Engineer: What surface does this nanobody cover on its target, a bacterial DUF1330 domain-containing protein?

Target: MEAYFIISYDIVDFETFQNYPPAVLGILQQYGGELLVSDTDAVVIEGERKMMHAIIKFPSQEMAMECFNSEEYQAVRAFRVNSTKDNTVIMAKAFNPNA

Starting nanobody: QLQLVESGGGLVQAGGSLRLSCTASGRAVIMGWFRQGPGKEREFVARIRWSDGDTYYADSVKGRFTISRDNAKNTLYLQMNSLKSEDTAVYYCAALWYDPSTGGLLKSSWGKGTRVTVSS

Backbone model:
Amino acid sequence: MEAYFIISYDIVDFETFQNYPPAVLGILQQYGGELLVSDTDAVVIEGERKMMHAIIKFPSQEMAMECFNSEEYQAVRAFRVNSTKDNTVIMAKAFNPNA
Amino acid sequence: QLQLVESGGGLVQAGGSLRLSCTASGRAVIMGWFRQGPGKEREFVARIRWSDGDTYYADSVKGRFTISRDNAKNTLYLQMNSLKSEDTAVYYCAALWYDPSTGGLLKSSWGKGTRVTVSS
Repeated sequence: MEAYFIISYDIVDFETFQNYPPAVLGILQQYGGELLVSDTDAVVIEGERKMMHAIIKFPSQEMAMECFNSEEYQAVRAFRVNSTKDNTVIMAKAFNPNA
Repeated sequence: QLQLVESGGGLVQAGGSLRLSCTASGRAVIMGWFRQGPGKEREFVARIRWSDGDTYYADSVKGRFTISRDNAKNTLYLQMNSLKSEDTAVYYCAALWYDPSTGGLLKSSWGKGTRVTVSS
């Protein structure tokens, strides 16, 4: 069952933040992650938005959590956490209407 | 390479106003202002999303500073009102932009800064 990280945050330190995307992209791929959305210009239909909205697809919840908990990811997590605020990082499962 | 040039800094009395400008050499997705006061780390002031003008401010400047942009001139502004001595800093224009040479990764660019001094 595929799983998705659904992510949003504001970026407050542009210099530190720029290190995060190139450092994290290869790590996601090692765990089967696919970056589906990385959008700094998301359109508000209803509610409020952040500066960044991202969605990352993984083959399973287990692979997604292995990626997040990995030493490789945790080593670069500081680039995001120290450069952003109001982070949301949630994991959701793929919709399966026939299950 | 996105280049940013600030102007408008200077000496102003407390309670006064000043307007900073920053001209960009190309298209950014988000632009903003940061500042570094004497002996302090650089801190976020305000940012604006270029496409729709959506703004965000640090708590310390809300209600006193206004960020805006002029799409036709590729220029970012910061209107600073009710200035306090604590606002004394070098103000930096900054941008996040998609660098096509890296396959579209977000990169930051920074101006050289413009000095604002608020006298008591």

Analyst: It covers a helix bearing F14, E15 and Q18, the nonpolar I11 and V12 just before it, and loops carrying T40, D41, R49 and M51. Numbering is sequential along each chain, with no antibody scheme. All structures and effects on binding are computed, and none has been tested experimentally.

Engineer: Call the best design so far the reference. What does R47→Y + S51→M + Y56→I + L96→Y do to it?

Analyst: This step is predicted to impair binding, so the start remains the reference. The original residues touch target M51, K85, I11 and F14, and binder S51 gives target D41 a hydrogen bond that methionine's side chain cannot supply. The variant has no reliable placement, and no single swap can be blamed.

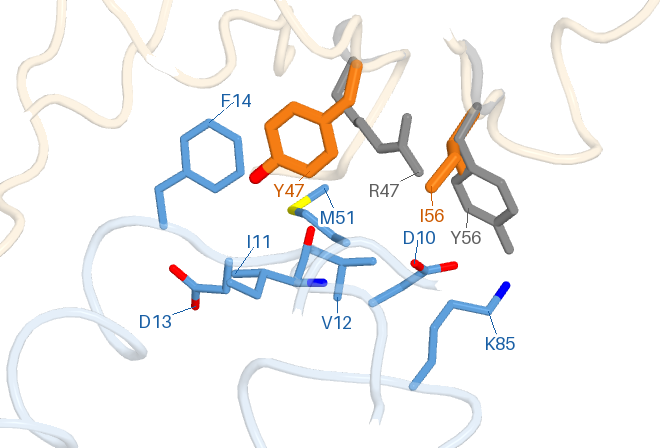
R47→Y and Y56→I overlaid on the reference pose near target M51 and K85, with old side chains gray, new ones orange and target residues blue. The close-ups each come from a single predicted structure, whose polar contacts are dashed; the discussion ignores those that don't recur across predictions.

Engineer: What about A95→L, at the base of CDR3?

Analyst: Predicted affinity is about the same, and the swap is not kept. Either side chain only grazes target F14, while binder R49 loses its packing against target R49.

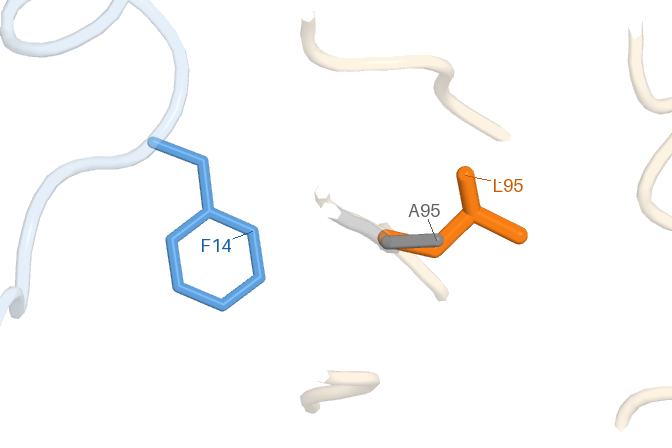
A95→L beside target F14.

Engineer: And A94→Y + K107→H, toward opposite ends of that loop?

Analyst: The pair is expected to hurt and is dropped. Binder A94 rests against target F14, whereas K107 hardly reaches target Q18. Tyrosine may crowd F14, but the swaps come together and the variant's position is uncertain.

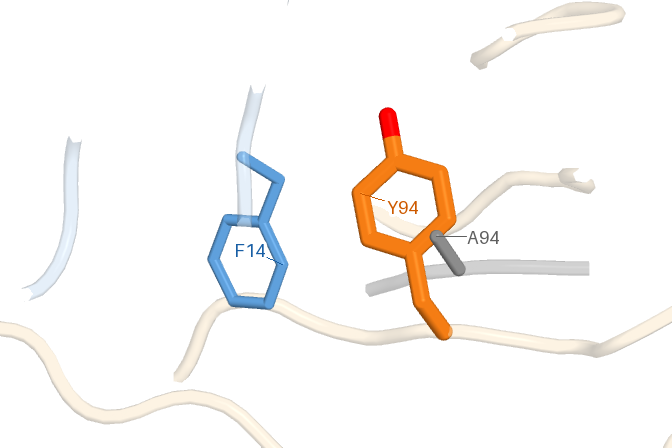
A94→Y beside target F14.

Engineer: How does K107→R fare?

Analyst: It leaves predicted binding essentially unchanged, so lysine stays. Both positive side chains merely brush target Q18. New contacts elsewhere with target F17, Q18 and P21 bring no clear benefit.

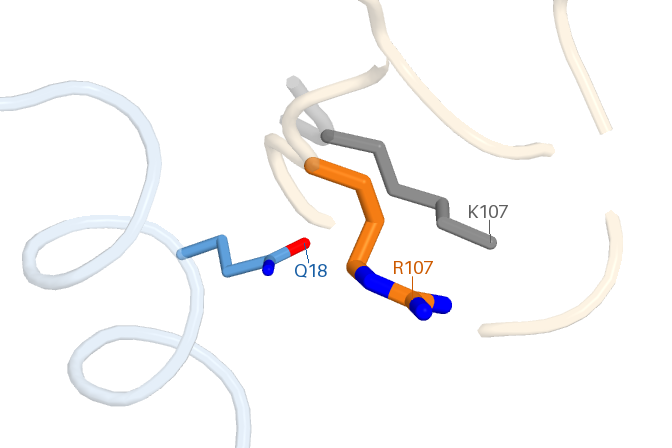
K107→R near target Q18.

Engineer: What comes of Y56→N + A95→W + L96→W + Y98→Q?

Analyst: Predicted affinity is lower, and the reference holds. Binder Y56 lies against target K85, L96 against target I11 and F14, and Y98 hydrogen-bonds to target T40. Disturbing these while adding adjacent tryptophans may spoil the fit, though no dependable model shows how.

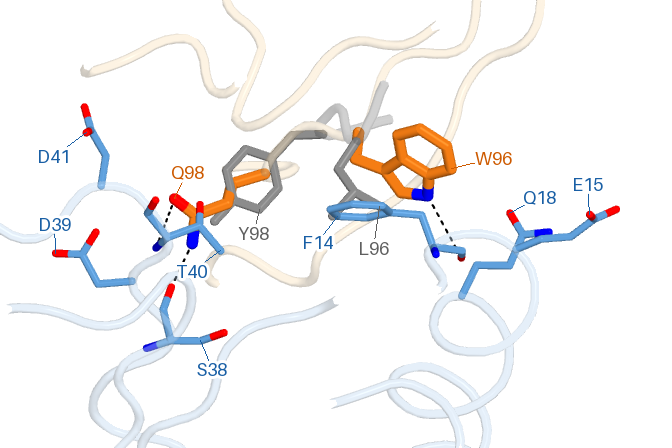
L96→W and Y98→Q with target F14, Q18 and T40.

Engineer: What about D52→Y + S108→F, in CDR2 and CDR3?

Analyst: This step is predicted to improve binding and becomes the reference. Binder D52 forms a salt bridge with target R49 but sits near the like charge of target D41. Tyrosine removes that repulsion and lies against the arginine. Binder F108 trades serine's hydrogen bonds to target Q18 for packing across F14, E15 and Q18. Elsewhere, binder R47 gains a hydrogen bond to the target I11 backbone, and some nonpolar contacts shift. Either swap could supply the gain.

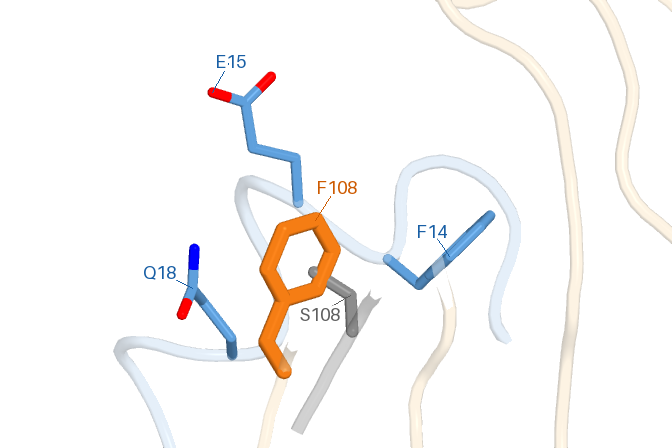
S108→F with target F14, E15 and Q18.

Engineer: From there, what does V29→M + Y52→F + L96→A + F108→N do?

Analyst: It is predicted to diminish binding sharply and is discarded. No convincing complex emerges. Binder L96 and F108 both cover target F14, so a tiny alanine and a polar asparagine plausibly leave that ring exposed, although neither swap is isolated.

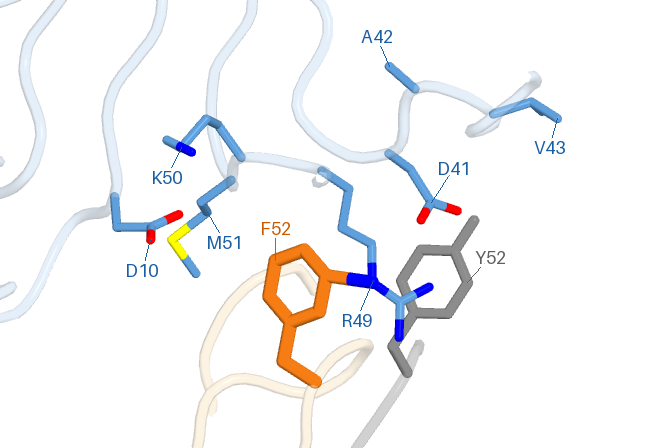
Y52→F near target D41, A42 and R49.

Engineer: And V29→M by itself, in CDR1?

Analyst: Alone it is expected to help, and it joins the reference. Valine and methionine both sit against target T40, so the contacts do not explain the gain. A useful swap can evidently hide within a harmful group.

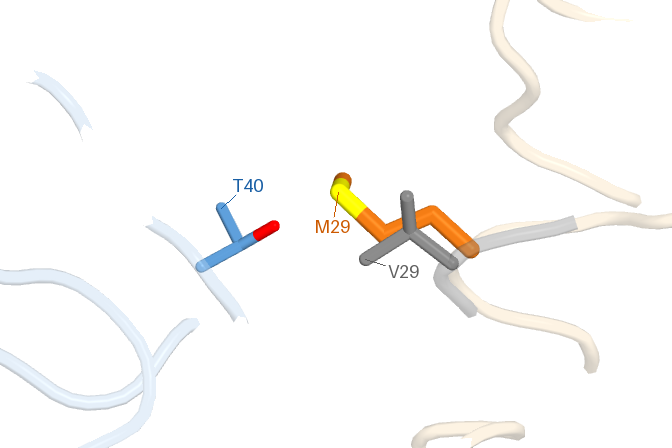
V29→M beside target T40.

Engineer: How about Y98→P + G103→R + L106→F + K107→L, all in CDR3?

Analyst: Together they are predicted to boost binding, and all carry forward. Where leucine only skims target P21, F106 nestles among target F17, P21, T40 and M52. Binder R103 hydrogen-bonds to the backbone of target strand residues L35 and L36, where glycine makes no lasting contact. Neither P98 nor L107 steadily touches the target, but binder L105 now meets target P21, P22 and L25. The broader, largely nonpolar footprint probably explains the result.

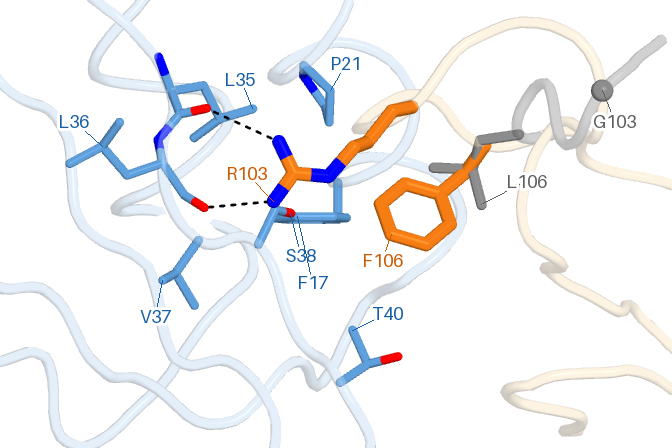
L106→F and G103→R with target F17, P21, L35 and L36.

Engineer: What follows from M31→Y + A94→V + R103→L + F106→W?

Analyst: Predicted affinity is far lower, so none is kept. Leucine cannot reproduce arginine's hydrogen bonds to the target backbone, tryptophan may overfill the phenylalanine's site, and the other swaps add bulk near target F14. These remain possibilities, since the variant cannot be placed reliably.

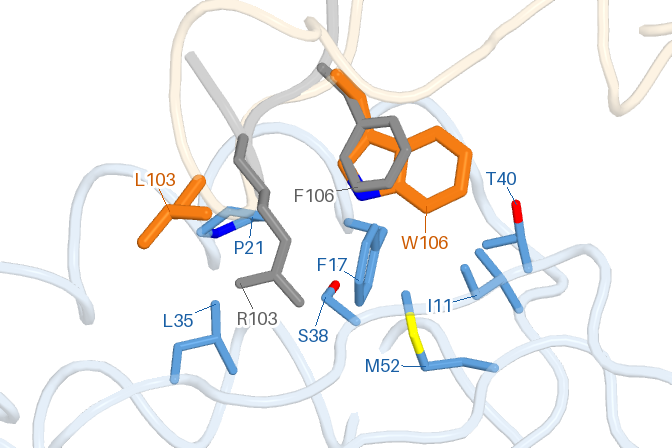
F106→W and R103→L with target F17, P21, L35 and M52.

Engineer: And M31→W?

Analyst: No real change in binding is expected, and methionine stays. Both residues make only glancing contact with target F14, so the larger ring seems to add little.

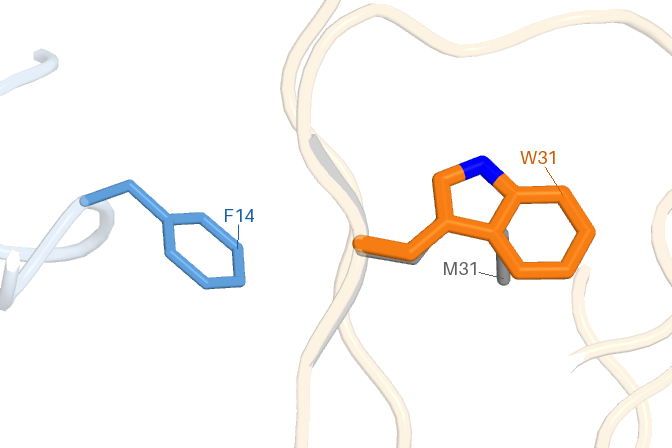
M31→W near target F14.

Engineer: What does R47→W + D54→E do, around CDR2?

Analyst: It is predicted to impair binding severely and is set aside. Binder R47 hydrogen-bonds to the target I11 backbone and lies along V12, F14 and M51, while binder D54 scarcely touches the target. Losing the long, flexible arginine is the likelier cause, but there is no trustworthy structure to check.

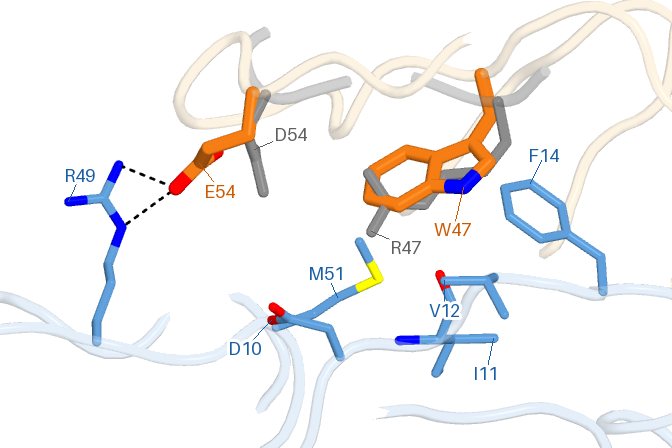
R47→W and D54→E with target I11, V12, R49 and M51.

Engineer: What if Y52→D restores the original residue?

Analyst: That is expected to hurt, so tyrosine stays. In the reference it rests against target D41 and R49 and hydrogen-bonds to the A42 backbone. Aspartate holds no stable contact, and binder R49 loses its hydrogen bond to the target T40 backbone. A neutral ring appears to suit this loop surface of mixed charge.

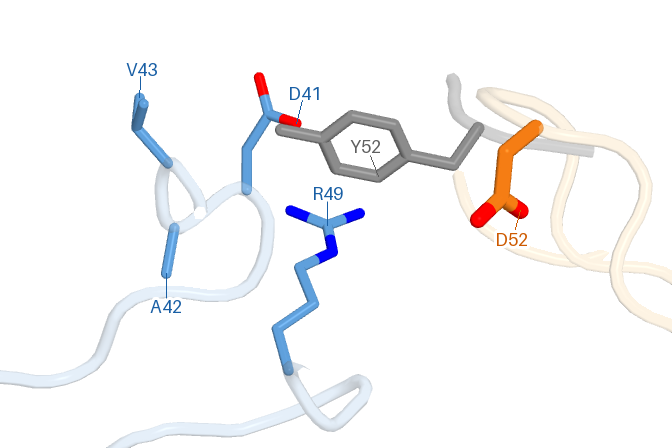
Y52→D with target D41, A42 and R49.

Engineer: How does A95→L fare on the present reference?

Analyst: Now it is predicted to diminish binding greatly, and it is rejected. Alanine still only grazes target F14, and the variant has no credible placement, so the contacts offer no explanation. The swap is neutral in the starting design; perhaps the altered CDR3 leaves less room.

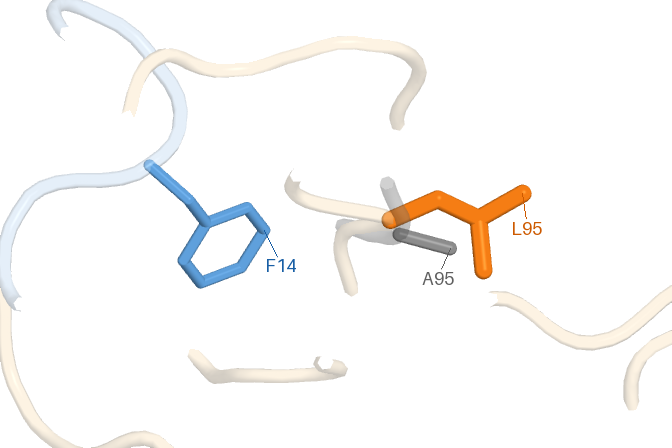
A95→L overlaid on the reference pose beside target F14.

Engineer: And Y52→D + P98→Y?

Analyst: Predicted affinity is much lower, and the reference stands. Binder D52 regains its salt bridge with target R49, but the binder loses packing on target V12 and P21 and the hydrogen bond to the T40 backbone. Neither residue at binder position 98 makes steady contact. Because the drop exceeds that of Y52→D alone, proline may help by shaping CDR3.

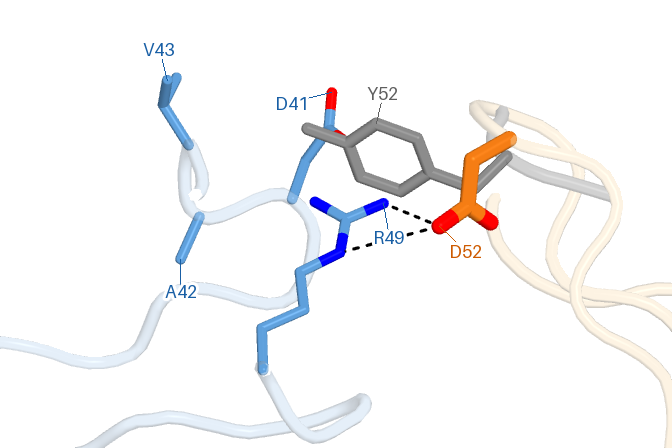
Y52→D near target D41, V43 and R49.

Engineer: What about F106→D?

Analyst: It is expected to hurt badly, so phenylalanine stays. The ring's contacts with target F17, P21, T40 and M52 give way to a complex too uncertain to read. A short, charged side chain probably cannot fill this mostly nonpolar site and is costly to bury.

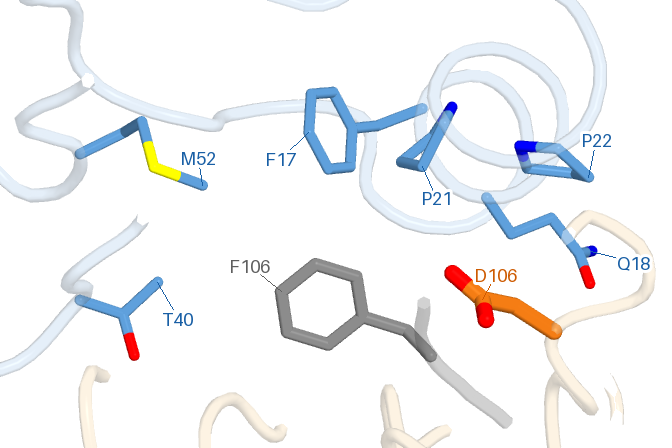
F106→D overlaid on the reference pose with target F17, P21, T40 and M52.

Engineer: Which design comes out best overall?

Analyst: The one carrying V29→M + D52→Y + Y98→P + G103→R + L106→F + K107→L + S108→F. Its modeled interface is confident, and its predicted affinity is far higher than the start's.

Final nanobody: QLQLVESGGGLVQAGGSLRLSCTASGRAMIMGWFRQGPGKEREFVARIRWSYGDTYYADSVKGRFTISRDNAKNTLYLQMNSLKSEDTAVYYCAALWPDPSTRGLFLFSWGKGTRVTVSS

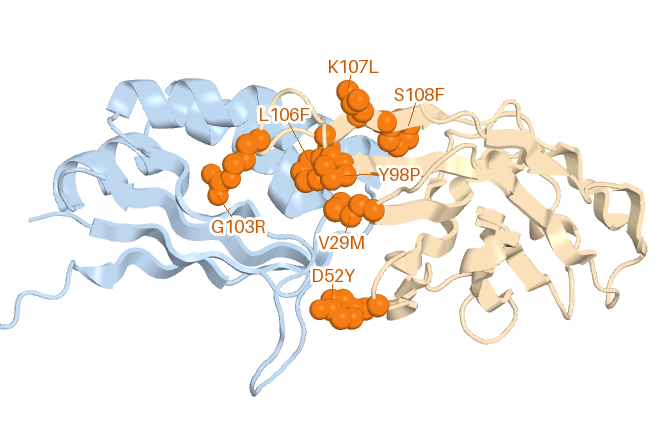
The final complex, with the target pale blue, the binder pale orange and side chains that differ from the start as orange spheres.

Engineer: So what does this target want from a binder?

Analyst: The predictions favor nonpolar cover for its helical surface: binder L96 and F108 over target F14, L105 along target P21, P22 and L25, and F106 among target F17, P21, T40 and M52. They also favor hydrogen bonds to the target backbone from binder R47, R49, R103 and Y52. Single swaps support methionine at binder position 29 and aromatic rings over aspartate at 52 and 106, while proline at 98 seems to help indirectly. The other preferences rest on contacts and grouped swaps.

They argue against negative charge at 52 or 106, even when 52 can form a salt bridge, and against leucine at 95 in the final loop. Less certainly, they discourage enlarging A94, thinning the cover over target F14, or replacing binder R47 and R103.